# Nanobody substitutions against a DUF4258 domain-containing protein

The target is a DUF4258 domain-containing protein from Thermoproteota.

Target sequence: MVVLSPLYSLHVSKHARERMEERRVSLDEVIEALEDPVQIVYDEENDVYLALGSNEIAVVYAARGRVVEIVTVLRRQEYEALVGRLQGRRYKVVY

Starting nanobody, numbered sequentially along the chain: EVQLVESGGGLVQPGGSLTLSCAASGSISSFLATAWYRQAPGKKRELVAGITSRGSTNYADSVKGRFTISRDNAKNSVYLQMNSLRAEDTAVYYCAVILTPLDPPPHWGQGTLVTVSS

Predicted complex (target, then binder):
Amino acid sequence: MVVLSPLYSLHVSKHARERMEERRVSLDEVIEALEDPVQIVYDEENDVYLALGSNEIAVVYAARGRVVEIVTVLRRQEYEALVGRLQGRRYKVVY
Amino acid sequence: EVQLVESGGGLVQPGGSLTLSCAASGSISSFLATAWYRQAPGKKRELVAGITSRGSTNYADSVKGRFTISRDNAKNSVYLQMNSLRAEDTAVYYCAVILTPLDPPPHWGQGTLVTVSS
């Protein structure tokens, strides 16, 4: 559990750790994306958010009470391909 | 508890300009982001522009190059400069804040109406 502010804390799932290792994404880069997003979308079907950071890392997370549960990470190109394939049917832009 | 007060709306001709203001009760530099959304009659509320506490901006494609978001930390205010206004920009404009990634902004002030018409 990583506390980022008095308003929420961060938890990194096992799956997310594996994806971070594969993509060479550090925890600091995940935090940066969550705190400096250029887009946030909500996936209604899976009840998760996707935040694309200014650092070009996208973070898929669930809101669980006051905890941001990191589900996986994507590079910008992977994020854009995913959102482009599912646009209009599943994702709502929230920021 | 954050309170937001929008102002600056009005009637303007196509091609005109207008500046919207949003005064916040809390420090805007401490929020994750502050943003402007709009809702035209019969349409969903949509993001227009946002600015994060770190200064990064984003814009809806429909307003890029015409609208500019900015902030003034000393006045605890966020602004939307709207240039080259078009009829399709007619909407109620809402200021909102994003405190954390957990629940992107759930509340909106009363909004300020912008009407672009001949």
């Amino acid at each position: 559990m990583v506390v980022l502010s008095p308003l929420y804390s961060l938890h990194v799932s096992k799956h997310a750790r594996e994806r971070m290792e594969e993509r060479r994404v550090s925890l600091d880069e995940v935090i940066e994306a969550l705190e400096d997003p250029v887009q946030i979308v909500y996936d209604e079907e899976n009840d998760v958010y996707l935040a694309l950071g200014s650092n070009e890392i996208a973070v898929v997370y669930a809101a669980r009470g006051r905890v941001v549960e990191i589900v996986t990470v994507l590079r910008r190109q992977e994020y854009e391909a995913l959102v482009g394939r599912l646009q209009g049917r599943r994702y709502k832009v929230v920021y | 508890e954050v309170q937001l007060v929008e102002s600056g709306g009005g009637l303007v001709q196509p091609g005109g300009s207008l500046t919207l203001s949003c005064a916040a009760s809390g420090s805007i530099s401490s929020f994750l982001a502050t943003a402007w959304y709009r809702q035209a009659p019969g349409k969903k509320r949509e993001l227009v522009a946002g600015i994060t506490s770190r200064g990064s901006t984003n814009y809806a494609d429909s307003v890029k190059g015409r609208f500019t978001i900015s902030r003034d930390n000393a006045k605890n205010s966020v602004y939307l400069q709207m240039n080259s206004l078009r009829a399709e920009d007619t909407a109620v404009y809402y200021c909102a804040v994003i405190l954390t990634p957990l629940d992107p902004p759930p509340h909106w002030g009363q909004g300020t109406l912008v009407t672009v018409s001949s």

All structures and binding effects here are computed, not measured.

## Round 1: Leu99 to Val

Binding under Leu99 to Val, in CDR3, is predicted to be preserved. Leucine only grazes target Leu7, and the shorter valine makes no lasting contact, so there is probably little to lose. The starting design remains the current lead.

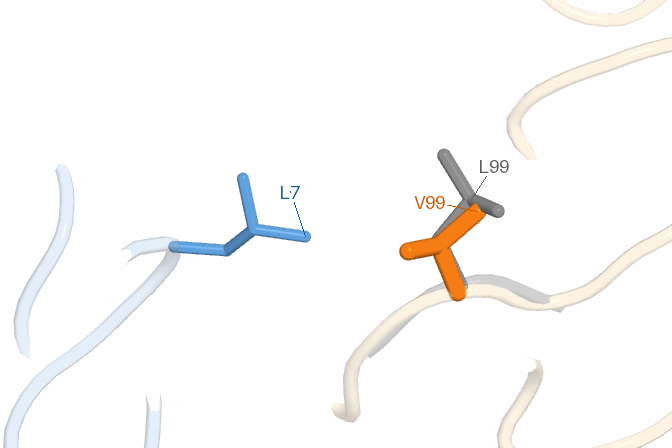
Leu99 to Val near target Leu7, with the old side chain gray, the new one orange and target residues blue. The close-ups each come from a single predicted structure, whose polar contacts are dashed; a bond that most other predictions lack is treated as absent in the text.

## Round 2: Ile98 to Asp

Given Ile98 to Asp in CDR3, we expect greatly diminished binding. Isoleucine rests against target Tyr95, whereas the aspartate variant yields no reliable bound structure. A likely cause is the cost of putting a charge where hydrocarbon meets an aromatic ring. Ile98 stays.

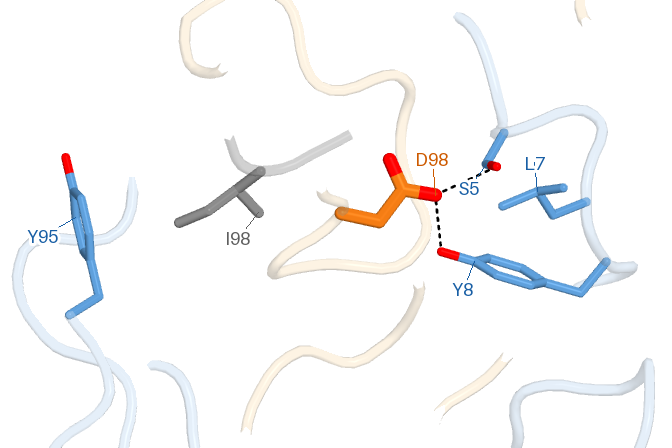
Ile98 to Asp, with target Leu7, Tyr8 and Tyr95.

## Round 3: Asn58 to Met

Introducing Asn58 to Met in CDR2 leaves predicted binding about the same. Asparagine hydrogen-bonds to the target's Val38 backbone and touches its Tyr95. Methionine instead lies against target Pro6 and Leu7, and these nonpolar contacts may offset the lost bond. The current lead keeps Asn58.

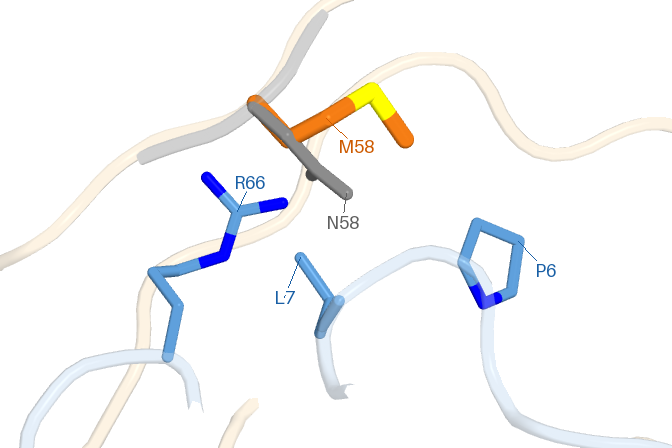
Asn58 to Met near target Pro6, Leu7 and Arg66, with the old binder overlaid on the new pose.

## Round 4: Gly50 to Arg

Changing Gly50 to Arg in CDR2 loosens the binder's modelled hold. Glycine scarcely reaches target Tyr95. Arginine presses against it, but the binder shifts, bringing its Leu32 and Arg54 against target Glu35. The movement suggests too little room for a long side chain. Gly50 stays.

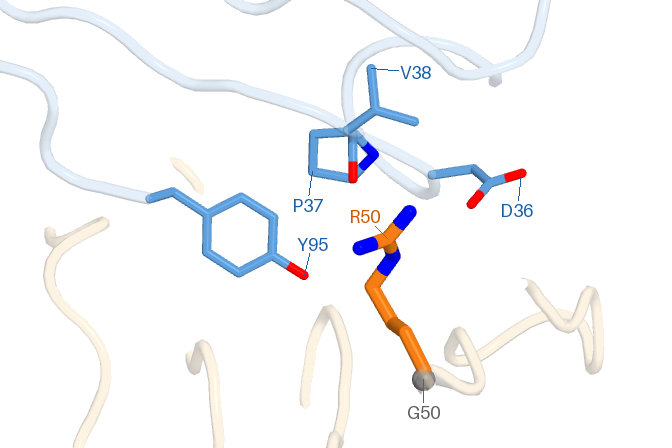
Gly50 to Arg near target Pro37, Val38 and Tyr95, with the old binder overlaid on the new pose.

## Round 5: Leu32 to Phe

The predicted consequence of Leu32 to Phe in CDR1 is weakened binding. Leucine sits on target Pro37. In a shifted pose, phenylalanine lies among target Tyr8, Tyr49, Tyr61, Ala63 and Val68, and its backbone hydrogen-bonds to that Tyr49. These new contacts do not explain the loss, though the shift may suit the rest of the binder poorly. Leu32 is retained.

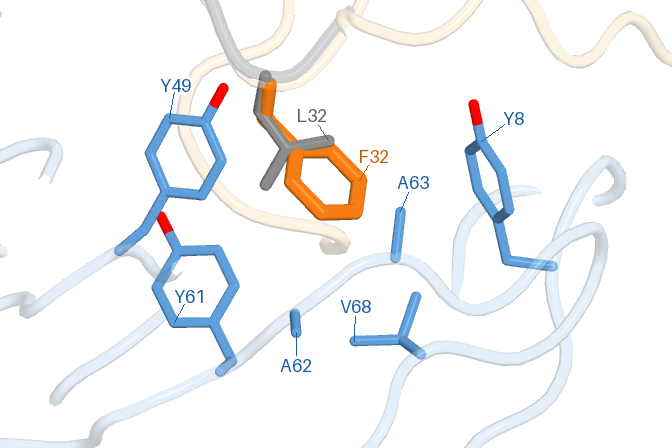
Leu32 to Phe near target Tyr8, Tyr49 and Tyr61, with the old binder overlaid on the new pose.

## Round 6: Ile51 to Trp and Pro104 to Val

With Ile51 to Trp in CDR2 and Pro104 to Val in CDR3, predicted binding is improved. Position 51 keeps its backbone hydrogen bond to target Tyr95. Val104 retains proline's contacts with target Tyr49 and Val94 and adds Ile40, all strand residues suited to a nonpolar partner.

The pose shifts, and binder Thr52 and Pro105 meet target Pro37 and Val94, respectively. Neither substitution is tested alone, so neither can take the credit. Both enter the current lead.

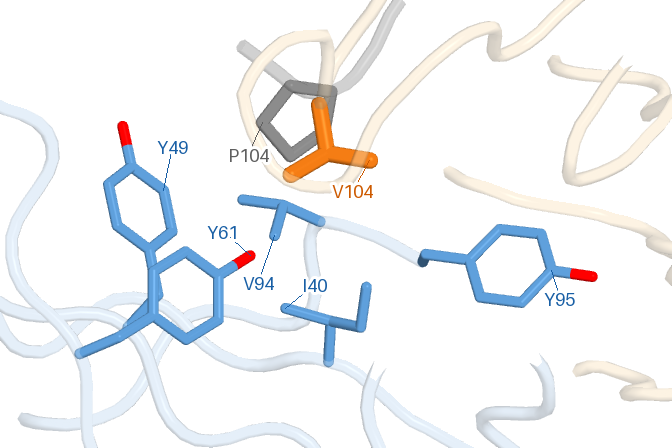
Pro104 to Val, with target Ile40, Tyr49 and Val94.

## Round 7: Thr52 to Val

Given Thr52 to Val in CDR2, binding is expected to fall sharply. Threonine hydrogen-bonds to target Asp36 and touches Pro37 in the same loop. Valine, similar in shape but without a hydroxyl, contacts target Pro37, Val38 and Tyr95.

Binder Ser53 picks up a bond to target Asp36, but the binder loses the hydrogen bonds from Trp51 and Ser56 and the salt bridge from Arg54. The hydroxyl appears to organize a wider polar network. Thr52 stays.

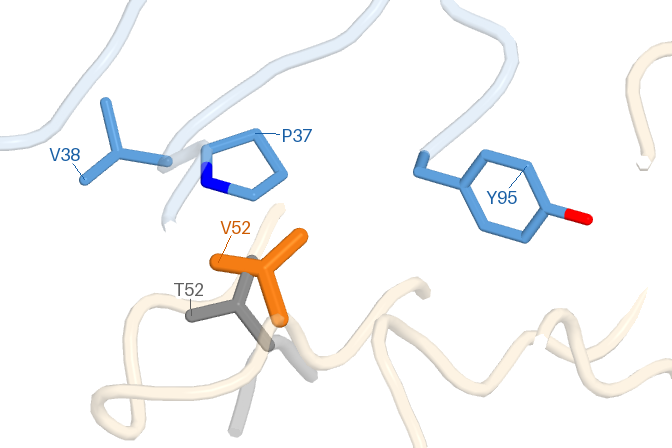
Thr52 to Val near target Pro37, Val38 and Tyr95, with the old binder overlaid on the new pose.

## Round 8: Arg54 to Thr

Introducing Arg54 to Thr in CDR2 greatly lowers predicted binding. Arginine lies against target Glu35 and Asp36, forming a salt bridge with the glutamate. The variant docks differently, with threonine against target Ala63, Arg64 and Gly65, bonded to the glycine's backbone. The positive charge probably anchors CDR2 at the acidic end of the target helix. Arg54 is kept.

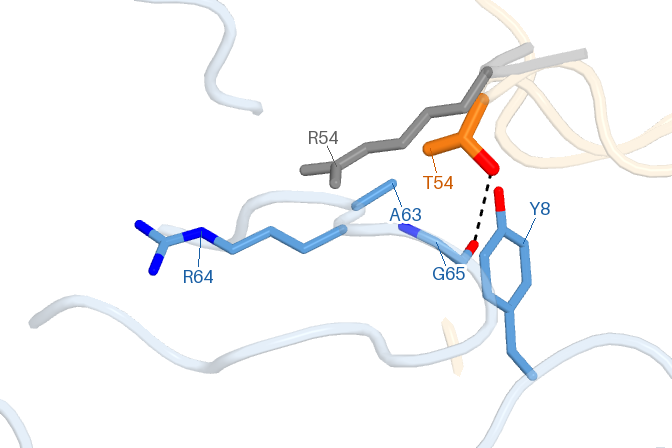
Arg54 to Thr near target Ala63, Arg64 and Gly65, with the old binder overlaid on the new pose.

## Round 9: Ala33 to Trp

Changing Ala33 to Trp in CDR1 makes the computed hold far looser. Both residues contact target Tyr95. Despite some new contacts elsewhere, binder Leu32 and Thr52 leave target Pro37, and binder Trp51 loses its backbone hydrogen bond. The large indole plausibly crowds its neighbours out of place. The substitution is set aside.

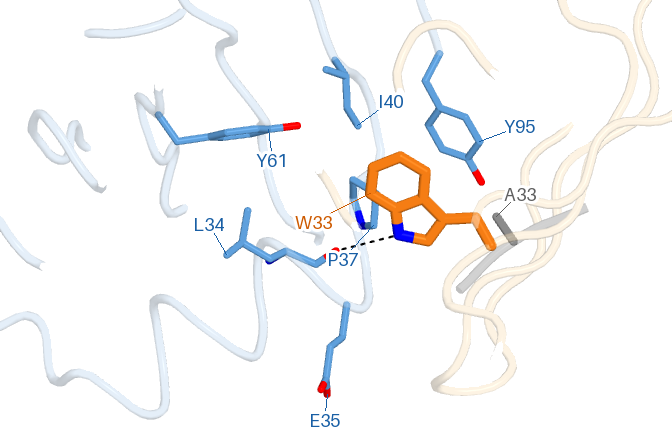
Ala33 to Trp, with target Pro37, Ile40, Tyr61 and Tyr95.

## Round 10: Leu102 to Ala

The consequence of Leu102 to Ala in CDR3 is stronger predicted binding. Leucine contacts target Ala63, Arg66, Val67 and Val68, while alanine reaches only the arginine. Elsewhere, binder Ser53 gains a hydrogen bond to the target's Glu35 backbone and binder Pro106 meets target Val94, although packing against target Pro37 and Val38 is lost.

A smaller side chain may let the binder settle more comfortably, even with fewer local contacts. Ala102 joins the current lead.

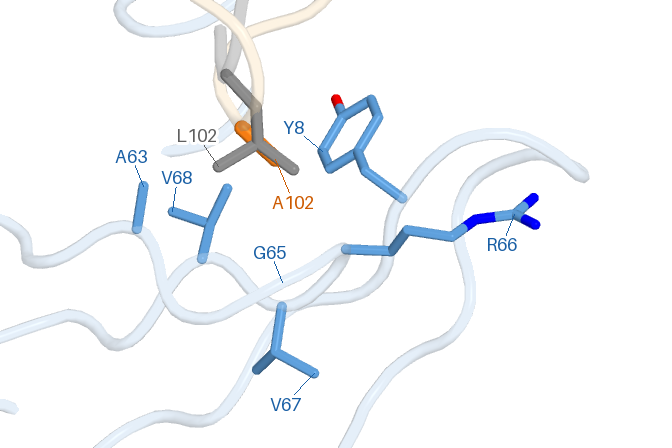
Leu102 to Ala, with target Ala63, Arg66, Val67 and Val68.

## Round 11: Ser53 to Asn and Thr100 to Val

Under Ser53 to Asn in CDR2 and Thr100 to Val in CDR3, modelled binding is severely impaired. Asparagine gives up serine's bond to the target's Glu35 backbone and finds no stable partner. Valine keeps threonine's contact with target Leu7 and adds the adjacent Tyr8.

Other contacts form, but binder Ala102 and Pro106 lose theirs. The missing serine bond may matter, though the two substitutions cannot be separated. Neither is kept.

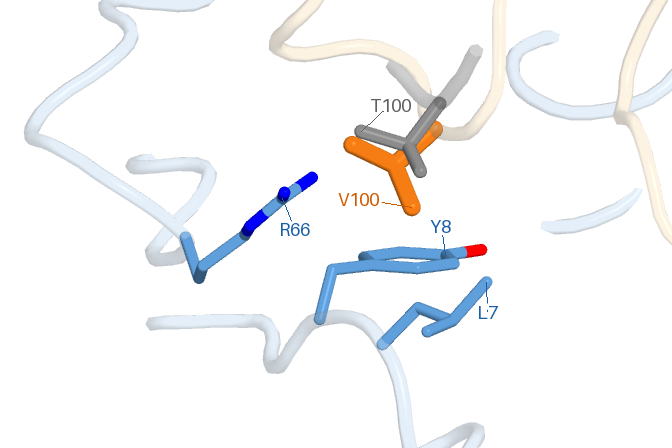
Thr100 to Val, with target Leu7, Tyr8 and Arg66.

## Round 12: Ala33 to Val

Given Ala33 to Val, we expect improved binding. Valine still rests on target Tyr95, while binder Thr52 regains target Pro37 and binder Arg54 adds a salt bridge to target Glu32. A modest increase in nonpolar bulk seems to fill a space that tryptophan overfills. Val33 is carried forward.

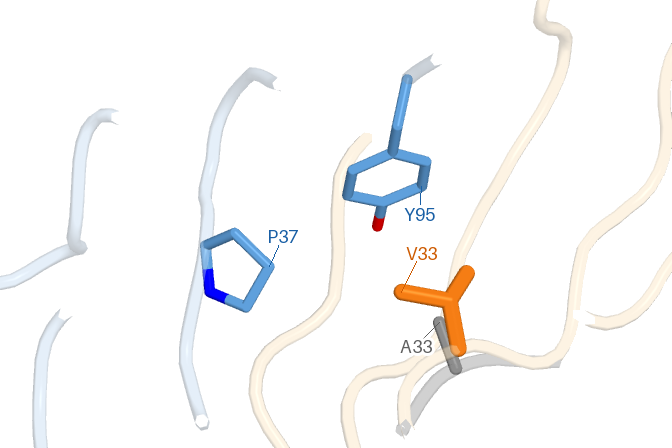
Ala33 to Val, with target Pro37 and Tyr95.

## Round 13: Val33 to Gln

Introducing Val33 to Gln is predicted to lower binding steeply. Valine contacts target Tyr95, but with glutamine no dependable pose emerges. A longer, polar side chain may lack both room and hydrogen-bond partners here. Val33 remains.

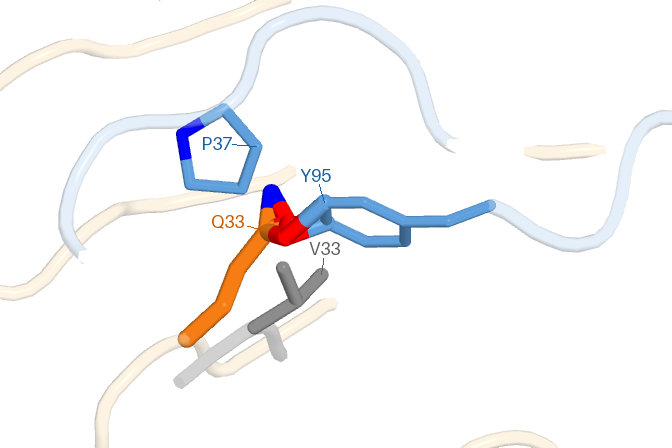
Val33 to Gln, with target Pro37 and Tyr95.

## Round 14: Ala102 to Ser

Changing Ala102 to Ser leaves the modelled hold neither clearly tighter nor looser. Both residues touch target Arg66, consistent with small size mattering more than polarity here. Binder Arg54 loses its bridge to target Glu32, and binder Thr100 leaves target Tyr8, at no evident cost. The current lead keeps alanine.

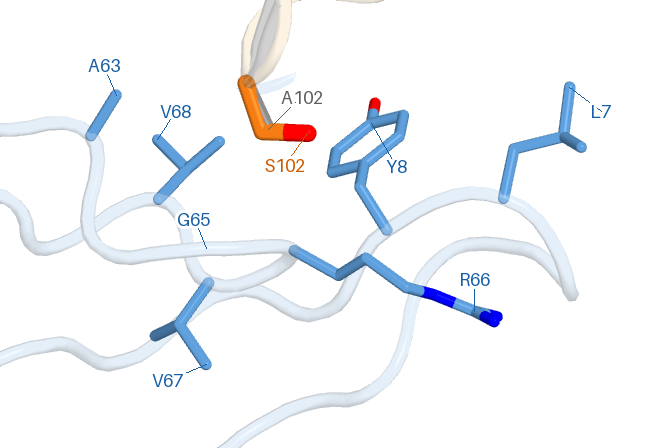
Ala102 to Ser, with target Tyr8, Ala63 and Arg66.

## Round 15: Gly50 to Tyr

The computed consequence of Gly50 to Tyr is much weaker binding. Tyrosine lies against target Tyr95, which glycine only brushes. However, binder Thr52 leaves target Pro37, binder Arg54 loses target Glu32, and binder Asn58 loses its bond to the target's Val38 backbone. As with arginine, added bulk seems to displace CDR2. Gly50 stays.

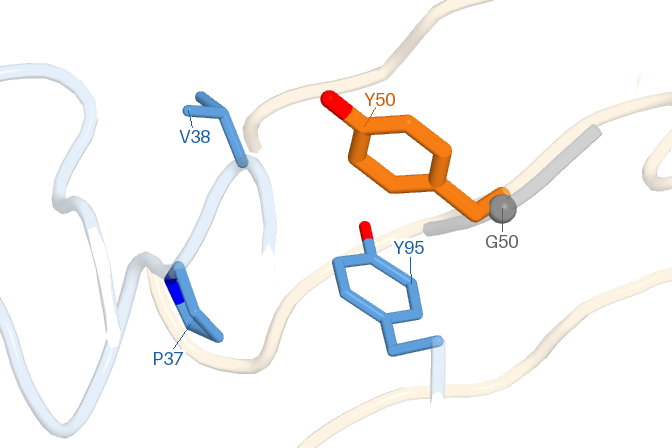
Gly50 to Tyr, with target Pro37, Val38 and Tyr95.

## Round 16: Pro101 to Ala and Pro106 to Ala

Binding under Pro101 to Ala and Pro106 to Ala, both in CDR3, is predicted to be greatly impaired. Ala101 keeps the backbone hydrogen bond to target Tyr61 and leans on that residue, but loses proline's contacts with target Tyr8 and Leu34. Position 106 lets go of target Val94, and binder Arg54 loses its bridge to target Glu32.

Reduced packing and a more flexible loop could both contribute, and neither substitution can be singled out. Both prolines stay.

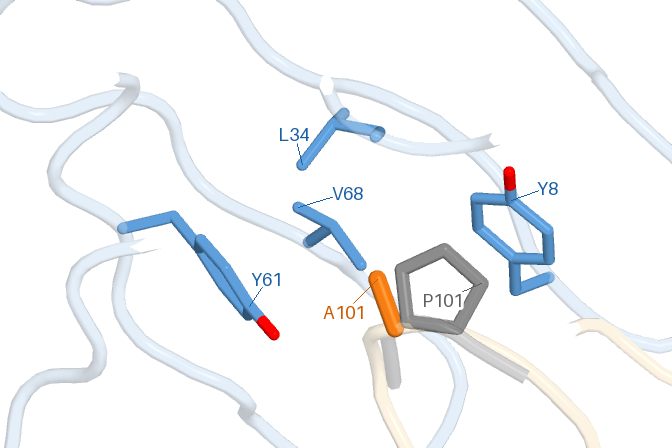
Pro101 to Ala, with target Tyr8, Leu34, Tyr61 and Val68.

## What the predictions favor

The best design in the series comes from round 12 and carries Ala33 to Val, Ile51 to Trp, Leu102 to Ala and Pro104 to Val. It is predicted to bind far better than the start, with a confidently modelled interface.

Final sequence: EVQLVESGGGLVQPGGSLTLSCAASGSISSFLVTAWYRQAPGKKRELVAGWTSRGSTNYADSVKGRFTISRDNAKNSVYLQMNSLRAEDTAVYYCAVILTPADVPPHWGQGTLVTVSS

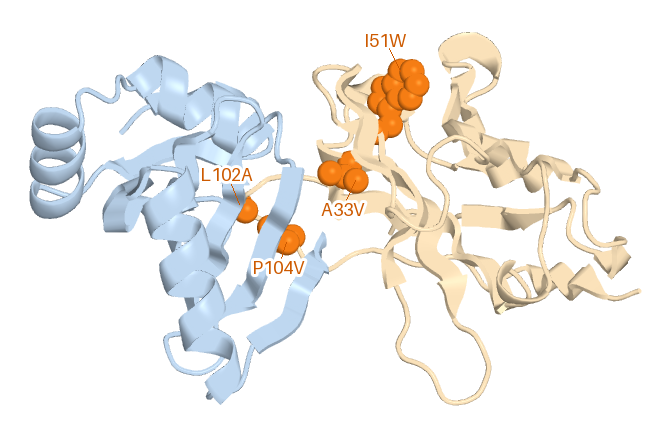
The whole final complex, with the target pale blue, the binder pale orange and side chains that differ from the start as orange spheres.

Against the target's acidic Glu32, Glu35 and Asp36, the predictions favor a polar CDR2, with a positive charge at binder Arg54 and small hydrogen-bonding residues at Thr52, Ser53 and Ser56. Around target Tyr95, they favor a compact nonpolar valine at binder position 33 and glycine at 50, with framework Leu47 also in contact.

In CDR3, the favored arrangement keeps Pro101 against target Tyr8 and Leu34, and a small alanine or serine at 102 beside target Arg66. Binder Val104 and Pro106 cover target Val94. The evidence for the prolines comes only as a pair, as does that for Val104 with Trp51.

In the binder, the predictions argue against bulk at 50, tryptophan or glutamine at 33, phenylalanine at 32, aspartate at 98, and removing the Thr52 hydroxyl or the Arg54 charge. Extra contact at one position is a poor guide when it unsettles the surrounding interface.